Nanobody substitutions against thiamine-phosphate synthase

The target, thiamine-phosphate synthase: MKLDLYLVTDATLSGERGVVETVRQAVNGGVTIVQLREKHGSAADQLRQLEELAEAIDGRADLVINDRLDVAVAARARGLRVGVHLGQGDDAVTRARAELGPDAIVGLTANTRAHREAVVLMDPGTIDYLGVGVIRPTTTKPDHPPALGVSGFREFAAHTELPCVAIGGVQFADVVPLRTAGAAGIALVSALCAAPHPAEAARMFLSEWQEAAR

The starting nanobody: EVQLQASGGGLVQAGGSLRLSCAASGRTYGINAMAWFRQAPGKEREFVTAIDFSREYKSYTDSVKGRFTISRDNAKNTVYLEMNSLKPEDTAVYYCATISDYLVTDYDDEKNYDYWGQGTQVTVSS

Modelled complex:
């Protein structure tokens, strides 16, 4: 499991190119893990999307689905290697591990001290990584939760043994500071999905990430 | 699928109080936030308040701050709206809705909401 450059899909931001072609190009550029984030559509629709994504990825990146554990289970029954990323609704990660087995990727959004403390109490191997954010505000409106920032990310990551992926408003300038802060990877939505050339955008981010390791 | 059942509406005098409930059922493990919207006759539906489970954050529209309180059941499947100091302009159908997208922090944009309840009527008399 490589978390270095993590694409989260958005059908609207991908525009006429569409989600599948955007992912194909981004993976060509070095994306290591893809999350299908689809707000709508039936289970059958999302399963079809996972099949198309798996074909476009062609084993070059890991694939997870946001939220839809039922779709992930169905995809695995059809032979696809698909994990899940879950939020803080219900205690779903234990159910996900039970239903998907020990080899599936299970990710969890965790942003607060309370979330981090709850993770410490979980059985080892329940989840594989944490999504930690948001790094920068994703809205211009004044009424929003405070951004965690690079310093908040560093504090969170220093108190867990799980790999932490930085997400939410991540910009190119944040790549080096976030890796220095202990990020196992960076997750991007608009920077890849809305990019005129997703492969080039992915190469830029990955190159900057790799420079931070030197 | 998520199903939302809003309840607790009714008729109340100005200055009074009501408590609304929104019970979620079905695929509830994916819910990252829940909110209340309201629609008065002849007006567009407007944001009232939200509670974001992923960030332990509560958002309120200006007109209800200090009067309304959103809260979550410890069992995680029900949110409540405590409405105090009610005014005639609070008269509306109140709808609850969910966000599954853990990246959303713009709570007043209806396009961010995945599932909606049928609503419950609140009528505040003069």
């Amino acid at each position: 499991m490589k978390l270095d450059l993590y694409l989260v899909t958005d059908a609207t931001l991908s525009g006429e190119r569409g989600v599948v072609e955007t992912v194909r190009q981004a993976v060509n550029g070095g994306v290591t893990i893809v999350q299908l984030r689809e707000k709508h559509g039936s289970a059958a629709d999302q399963l079809r999307q996972l099949e198309e994504l798996a074909e476009a990825i062609d084993g070059r990146a890991d694939l997870v689905i946001n939220d839809r554990l039922d779709v992930a289970v169905a995809a695995r029954a059809r032979g696809l290697r698909v994990g899940v990323h879950l939020g803080q609704g219900d205690d779903a990660v234990t159910r996900a591990r039970a239903e998907l087995g020990p080899d599936a990727i299970v990710g969890l959004t965790a942003n607060t001290r309370a979330h981090r403390e709850a993770v410490v109490l979980m059985d080892p191997g329940t989840i594989d990584y944490l999504g930690v954010g948001v790094i920068r505000p994703t809205t211009t409106k004044p009424d929003h939760p405070p951004a965690l920032g690079v310093s908040g990310f560093r504090e969170f990551a220093a108190h867990t043994e799980l790999p932490c992926v930085a997400i939410g408003g991540v910009q190119f300038a944040d790549v080096v500071p976030l890796r220095t802060a202990g990020a196992a990877g960076i997750a991007l939505v608009s920077a890849l999905c809305a990019a005129p050339h997703p492969a080039e955008a992915a190469r830029m981010f990955l190159s900057e990430w790799q420079e931070a390791a030197r | 699928e998520v199903q939302l059942q809003a309840s607790g509406g009714g008729l109340v005098q100005a200055g009074g109080s009501l408590r609304l409930s929104c019970a979620a059922s079905g695929r509830t493990y994916g819910i990252n936030a829940m909110a209340w919207f309201r629609q008065a006759p002849g007006k567009e539906r407007e944001f009232v308040t939200a509670i974001d489970f992923s960030r332990e954050y509560k958002s309120y529209t200006d007109s209800v701050k200090g009067r309304f309180t959103i809260s979550r059941d410890n069992a995680k499947n029900t949110v409540y709206l405590e409405m105090n100091s009610l005014k005639p302009e609070d008269t509306a159908v109140y709808y609850c809705a969910t966000i599954s997208d853990y990246l959303v922090t713009d709570y007043d944009d209806e396009k961010n909401y995945d599932y909606w309840g049928q609503g419950t009527q609140v009528t505040v008399s003069s």

Numbering is sequential along each chain, not by an antibody scheme. The site consists largely of target loops, flanked by helices and strands. The binder's CDR1 lies by target Asp67 and Leu69, CDR2 follows Asn111 to His115 and Asp143 to Pro146, and CDR3 reaches Arg37, Lys39, Lys141 and Ile167. All structures and binding outcomes here are computed, with no affinity measurements behind them. Each round modifies the reference, meaning the best design so far.

Round 1 makes I31L in CDR1 and S59D in CDR2, and predicted binding is worse. Binder Ile31 only grazes target Gln88, while Ser59 hydrogen-bonds to target Asp143. The variant has no reliable pose, but repulsion between the new aspartate and Asp143 is a plausible cause.

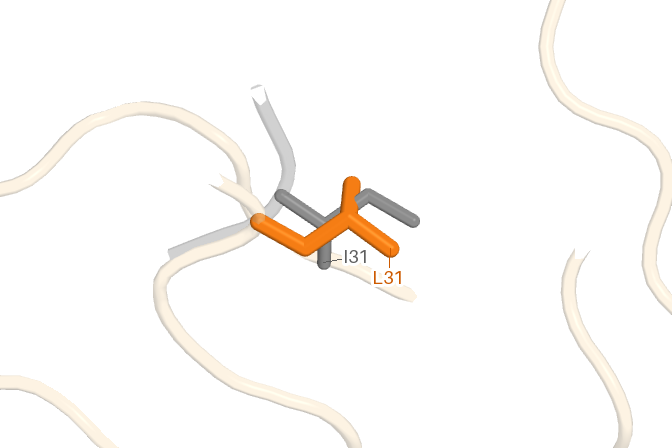
I31L, with the old side chain gray and the new one orange; target residues, blue in the close-ups, are too distant to appear here. Only one of the repeated predictions is pictured each time, with dashes for its possible hydrogen bonds; the text follows the consensus of the predictions, so the two can differ.

Round 2 pairs Y57D in CDR2 with T105A in CDR3, and the variant is predicted to bind far worse. Binder Tyr57 hydrogen-bonds to target Asp143 and the His144 backbone while lying against His144, Pro145 and Pro146. Binder Thr105 hydrogen-bonds to target Thr138. No dependable pose emerges, and either the lost ring or the lost threonine hydroxyl could be responsible.

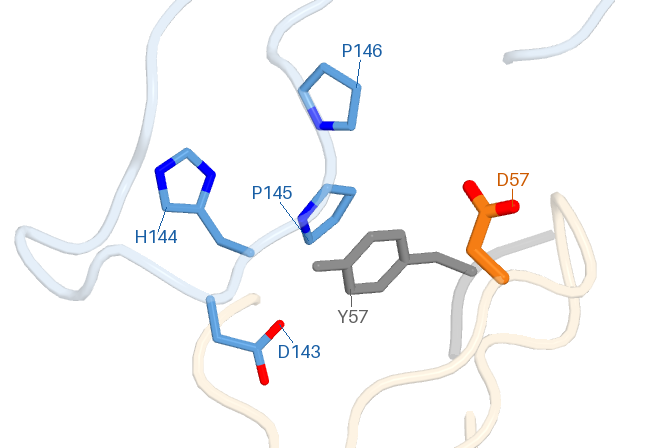
Y57D, laid onto the earlier design's pose, with target Asp143, His144, Pro145 and Pro146.

In round 3, R27N in CDR1 and E56R in CDR2 make predicted binding much worse. Binder Arg27 forms a salt bridge with target Asp67, despite sitting close to the like-charged Arg68, and binder Glu56 rests on target Thr112. Asparagine cannot form that bridge, but with a charge reversal alongside and an uncertain pose, the cause stays open.

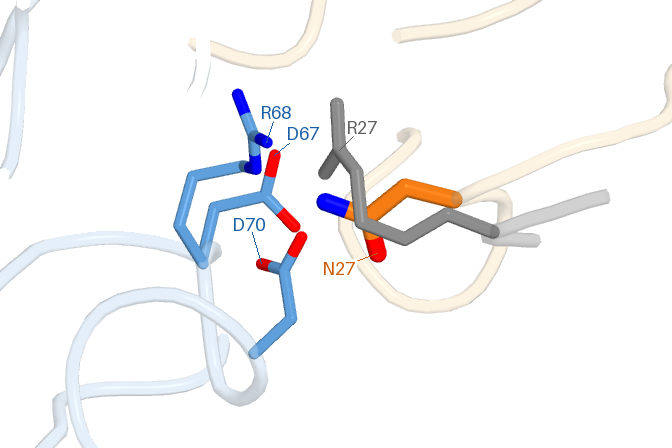
R27N with target Asp67, Arg68 and Asp70.

Round 4 tries S100E in CDR3, with essentially no change in predicted binding. The serine only brushes target Asn66 and Asp67. The glutamate puts a negative charge near Asp67, which is apparently tolerated but earns nothing.

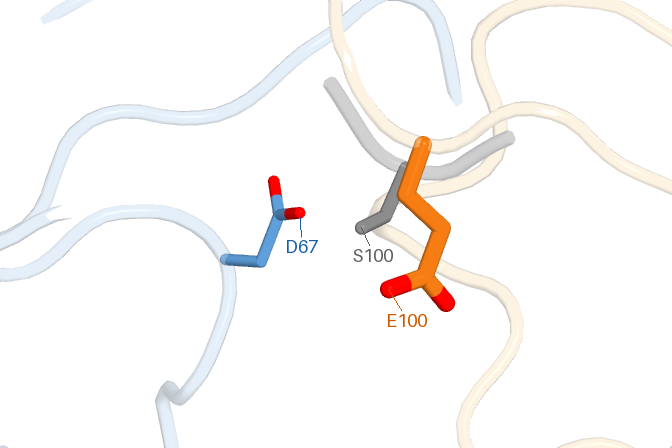
S100E with target Asp67.

Round 5 combines N32S in CDR1 with K111R in CDR3, and is predicted to bind about as well as the reference. Binder Asn32 has faint contact with target Gly87 and Gln88, as binder Lys111 does with target Lys39. Neither replacement holds a lasting contact, so there was probably little to lose.

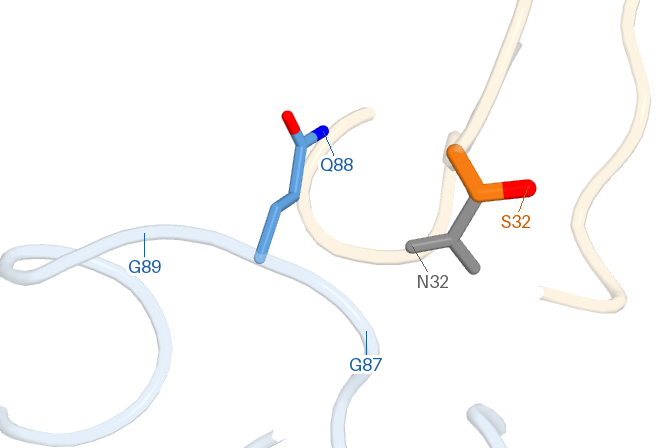
N32S with target Gly87, Gln88 and Gly89.

Round 6 makes R55F in CDR2, and the design is predicted to bind far better. The arginine touches only target Pro145, whereas the phenylalanine also lies against Asn111 and Val134. A broad, uncharged ring likely suits the nonpolar valine and proline better than a flexible, charged chain does. Although binder Tyr57 loses touch with target Pro146, this variant becomes the reference.

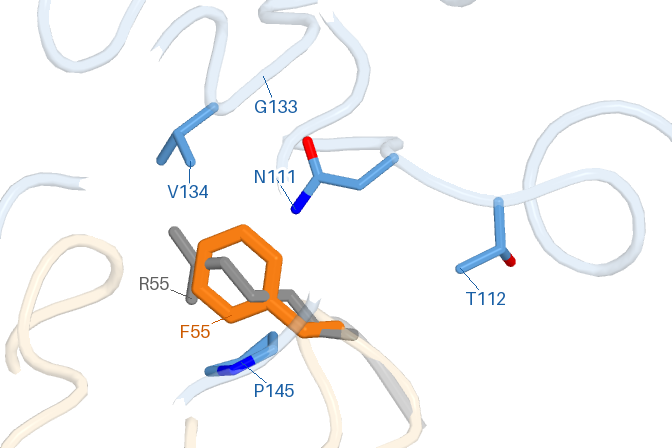
R55F with target Asn111, Thr112, Gly133, Val134 and Pro145.

With Y102F and L103I in CDR3, round 7 is predicted to bind worse. Removing the hydroxyl of binder Tyr102 costs a hydrogen bond to target Gln35, although the ring stays against His85 and Ile167. Binder Leu103 also contacts Ile167, while isoleucine, branched nearer the backbone, only skims target Thr138 and Val189. Either loss may matter.

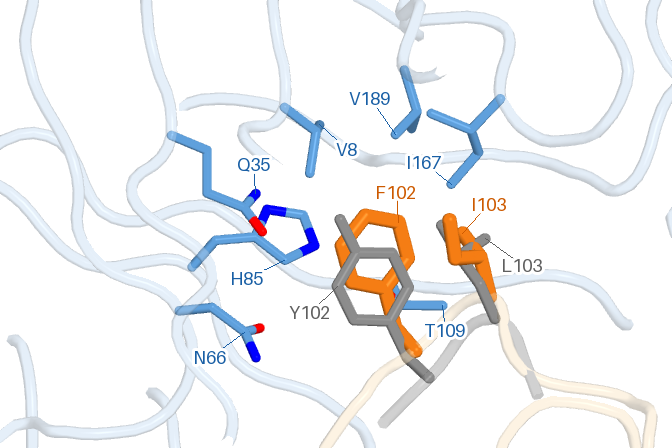
Y102F and L103I with target Val8, Gln35, Asn66, His85, Thr109, Ile167 and Val189.

Round 8 introduces I99R in CDR3, and predicted binding is better. Neither side chain makes sustained contact with the target, so the contacts do not explain the gain. Arg99 joins the reference.

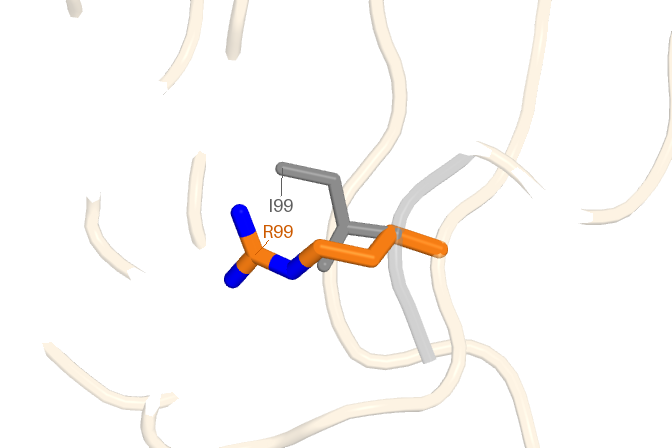
I99R, with no target residue near enough to draw.

Round 9, N32D in CDR1 with Y57N in CDR2, gives far worse predicted binding. In the current reference, binder Asn32 hydrogen-bonds to the backbone of target Gln88, and Tyr57 still engages target Asp143, His144 and Pro145. The variant cannot be placed reliably. Both small polar replacements for Tyr57 accompany large losses, suggesting that the tyrosine matters, though neither is tested alone.

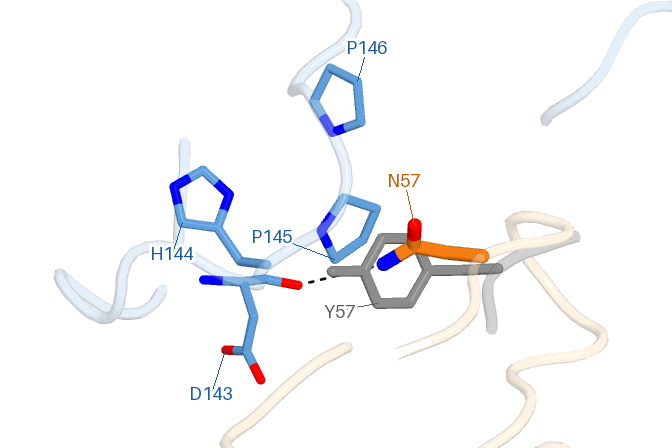
Y57N with target Asp143, His144, Pro145 and Pro146.

Round 10 makes E56D in CDR2 and D106T in CDR3, and the pair is predicted to bind better. The shorter Asp56 keeps the glutamate's hydrogen bond to target Thr112, though not its contact with His115. Binder Thr106 retains contact with target Lys141 and adds Thr139. Nearby, binder Tyr57 regains target Pro146 and Thr105 hydrogen-bonds to target Thr138, so the loops may sit more snugly. Both substitutions are carried forward.

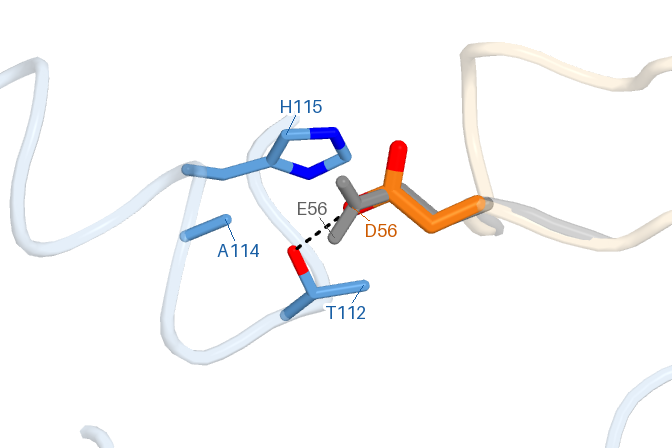
E56D with target Thr112, Ala114 and His115.

In round 11, F55L in CDR2 and D101S in CDR3 are predicted to make binding far worse. Leucine still reaches target Asn111 and Pro145 but misses Val134. Serine trades the salt bridges of binder Asp101 with target Arg37 and Lys39 for a hydrogen bond to Arg37. Both reduced nonpolar coverage and lost charge pairing could contribute, and new backbone hydrogen bonds elsewhere do not compensate.

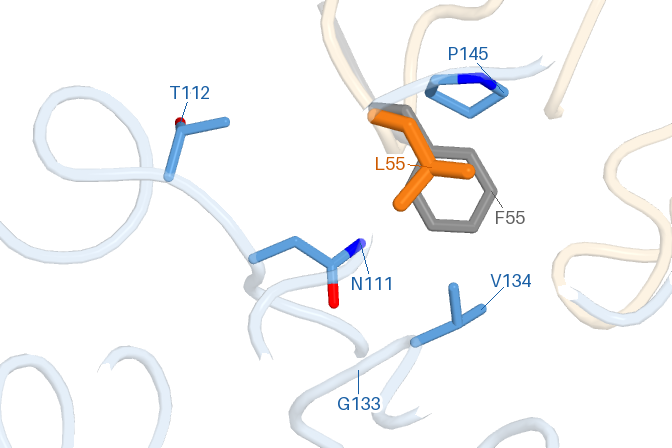
F55L with target Asn111, Thr112, Gly133, Val134 and Pro145.

Round 12 brings Y102T and Y107M into CDR3, and predicted binding is better. Binder Thr102 gives up the tyrosine's contacts with target Gln35, Asn66, His85 and Ile167, but hydrogen-bonds to Thr109. Binder Met107 rests on target Pro145 as its predecessor did. Considered alongside round 7, this hints that a hydrogen-bonding hydroxyl matters more than a ring at position 102, although the methionine could equally supply the gain. The reference takes both.

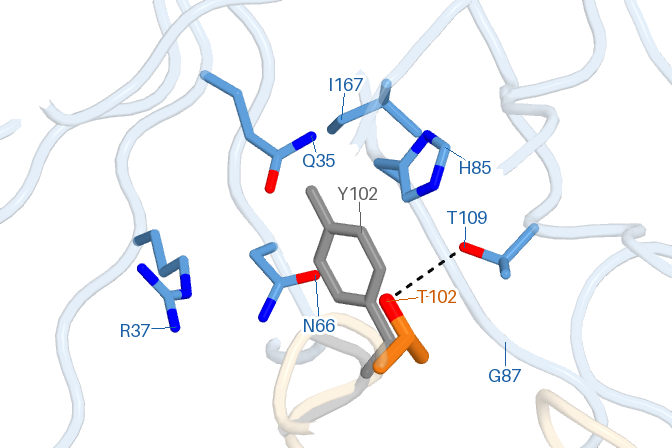
Y102T with target Gln35, Arg37, Asn66, His85, Gly87, Thr109 and Ile167.

Round 13 reverses an earlier substitution with T106D, leaving predicted binding about the same. The binder exchanges contact with target Thr139 for a salt bridge to Lys141, perhaps worth little if water competes for it. This suggests that E56D drove the gain in round 10, though the background has since changed. Thr106 stays.

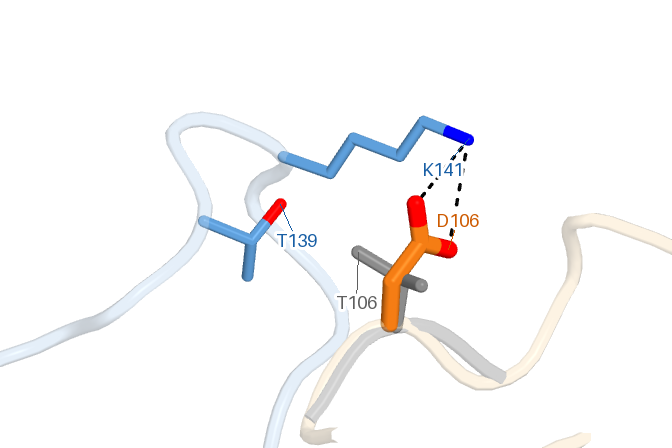
T106D with target Thr139 and Lys141.

For round 14, S100T and L103N in CDR3, the prediction is worse binding. Binder Thr100 makes firmer contact with target Asp67. Binder Asn103 leaves the leucine's partners, target Arg37 and Ile167, to hydrogen-bond with Asn111 and touch Val134. Both replacements for Leu103 lose Ile167 and accompany a decline, suggesting that this nonpolar contact is useful, although neither is isolated.

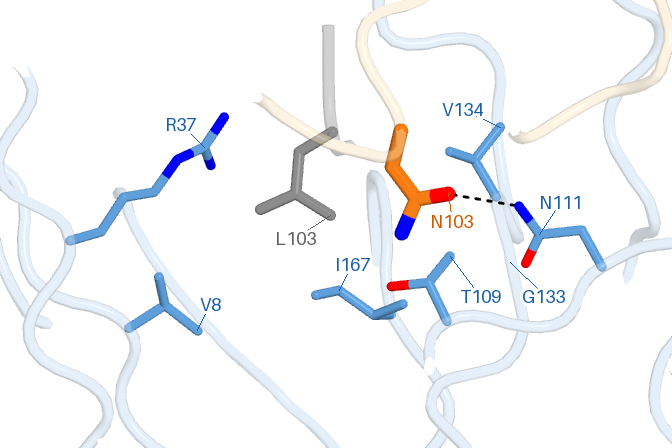
L103N with target Val8, Arg37, Thr109, Asn111, Gly133, Val134 and Ile167.

Round 15 joins R27N in CDR1 to T105Q in CDR3, and the result is predicted to bind much worse. Binder Gln105 keeps target Val134 and Thr138, and adds Pro137 and backbone hydrogen bonds to Thr138 and Pro145. However, binder Asn27 loses the Asp67 salt bridge, and nearby Tyr29 lets go of target Leu69 and Leu86. A loosened CDR1 is the likelier cause, consistent with round 3, but the glutamine cannot be cleared.

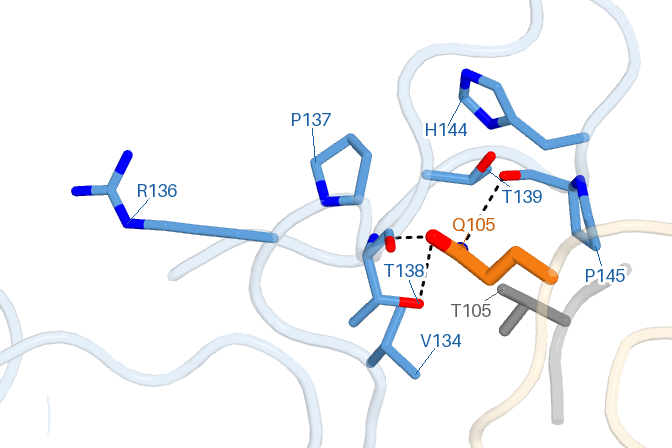
T105Q with target Val134, Arg136, Pro137, Thr138, Thr139, His144 and Pro145.

The best design is therefore that of round 12, carrying R55F, E56D, I99R, Y102T, D106T and Y107M. It is predicted to bind far better than the start, and its interface is modelled with confidence.

The final sequence: EVQLQASGGGLVQAGGSLRLSCAASGRTYGINAMAWFRQAPGKEREFVTAIDFSFDYKSYTDSVKGRFTISRDNAKNTVYLEMNSLKPEDTAVYYCATRSDTLVTTMDDEKNYDYWGQGTQVTVSS

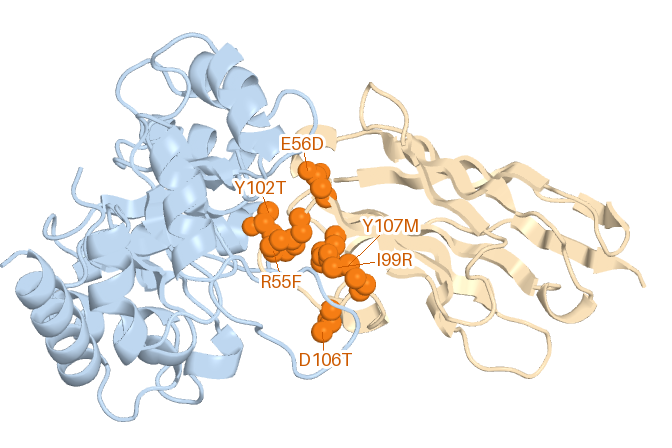
The final complex, with the target pale blue, the binder pale orange and the side chains that differ from the start as orange spheres.

The predictions most clearly favor phenylalanine at binder position 55, covering target Asn111, Val134 and Pro145. They also favor Arg99, for reasons the contacts do not reveal. Evidence from paired substitutions supports Tyr57 along the target's Asp143 to Pro146 loop, Leu103 against Ile167, and complementary charges, with binder Arg27 facing target Asp67 and binder Asp101 facing target Arg37 and Lys39. It more tentatively favors a short acid at 56 beside target Thr112, threonine at 102 and 105 to hydrogen-bond with target Thr109 and Thr138, and methionine at 107 against Pro145.

Binder position 106 accepts threonine or aspartate, and 100 tolerates glutamate. The predictions argue against placing acids beside target Asp143, shrinking the rings at 55 and 57, or removing the charges at 27 and 101, and extra contacts elsewhere do not necessarily repay such losses.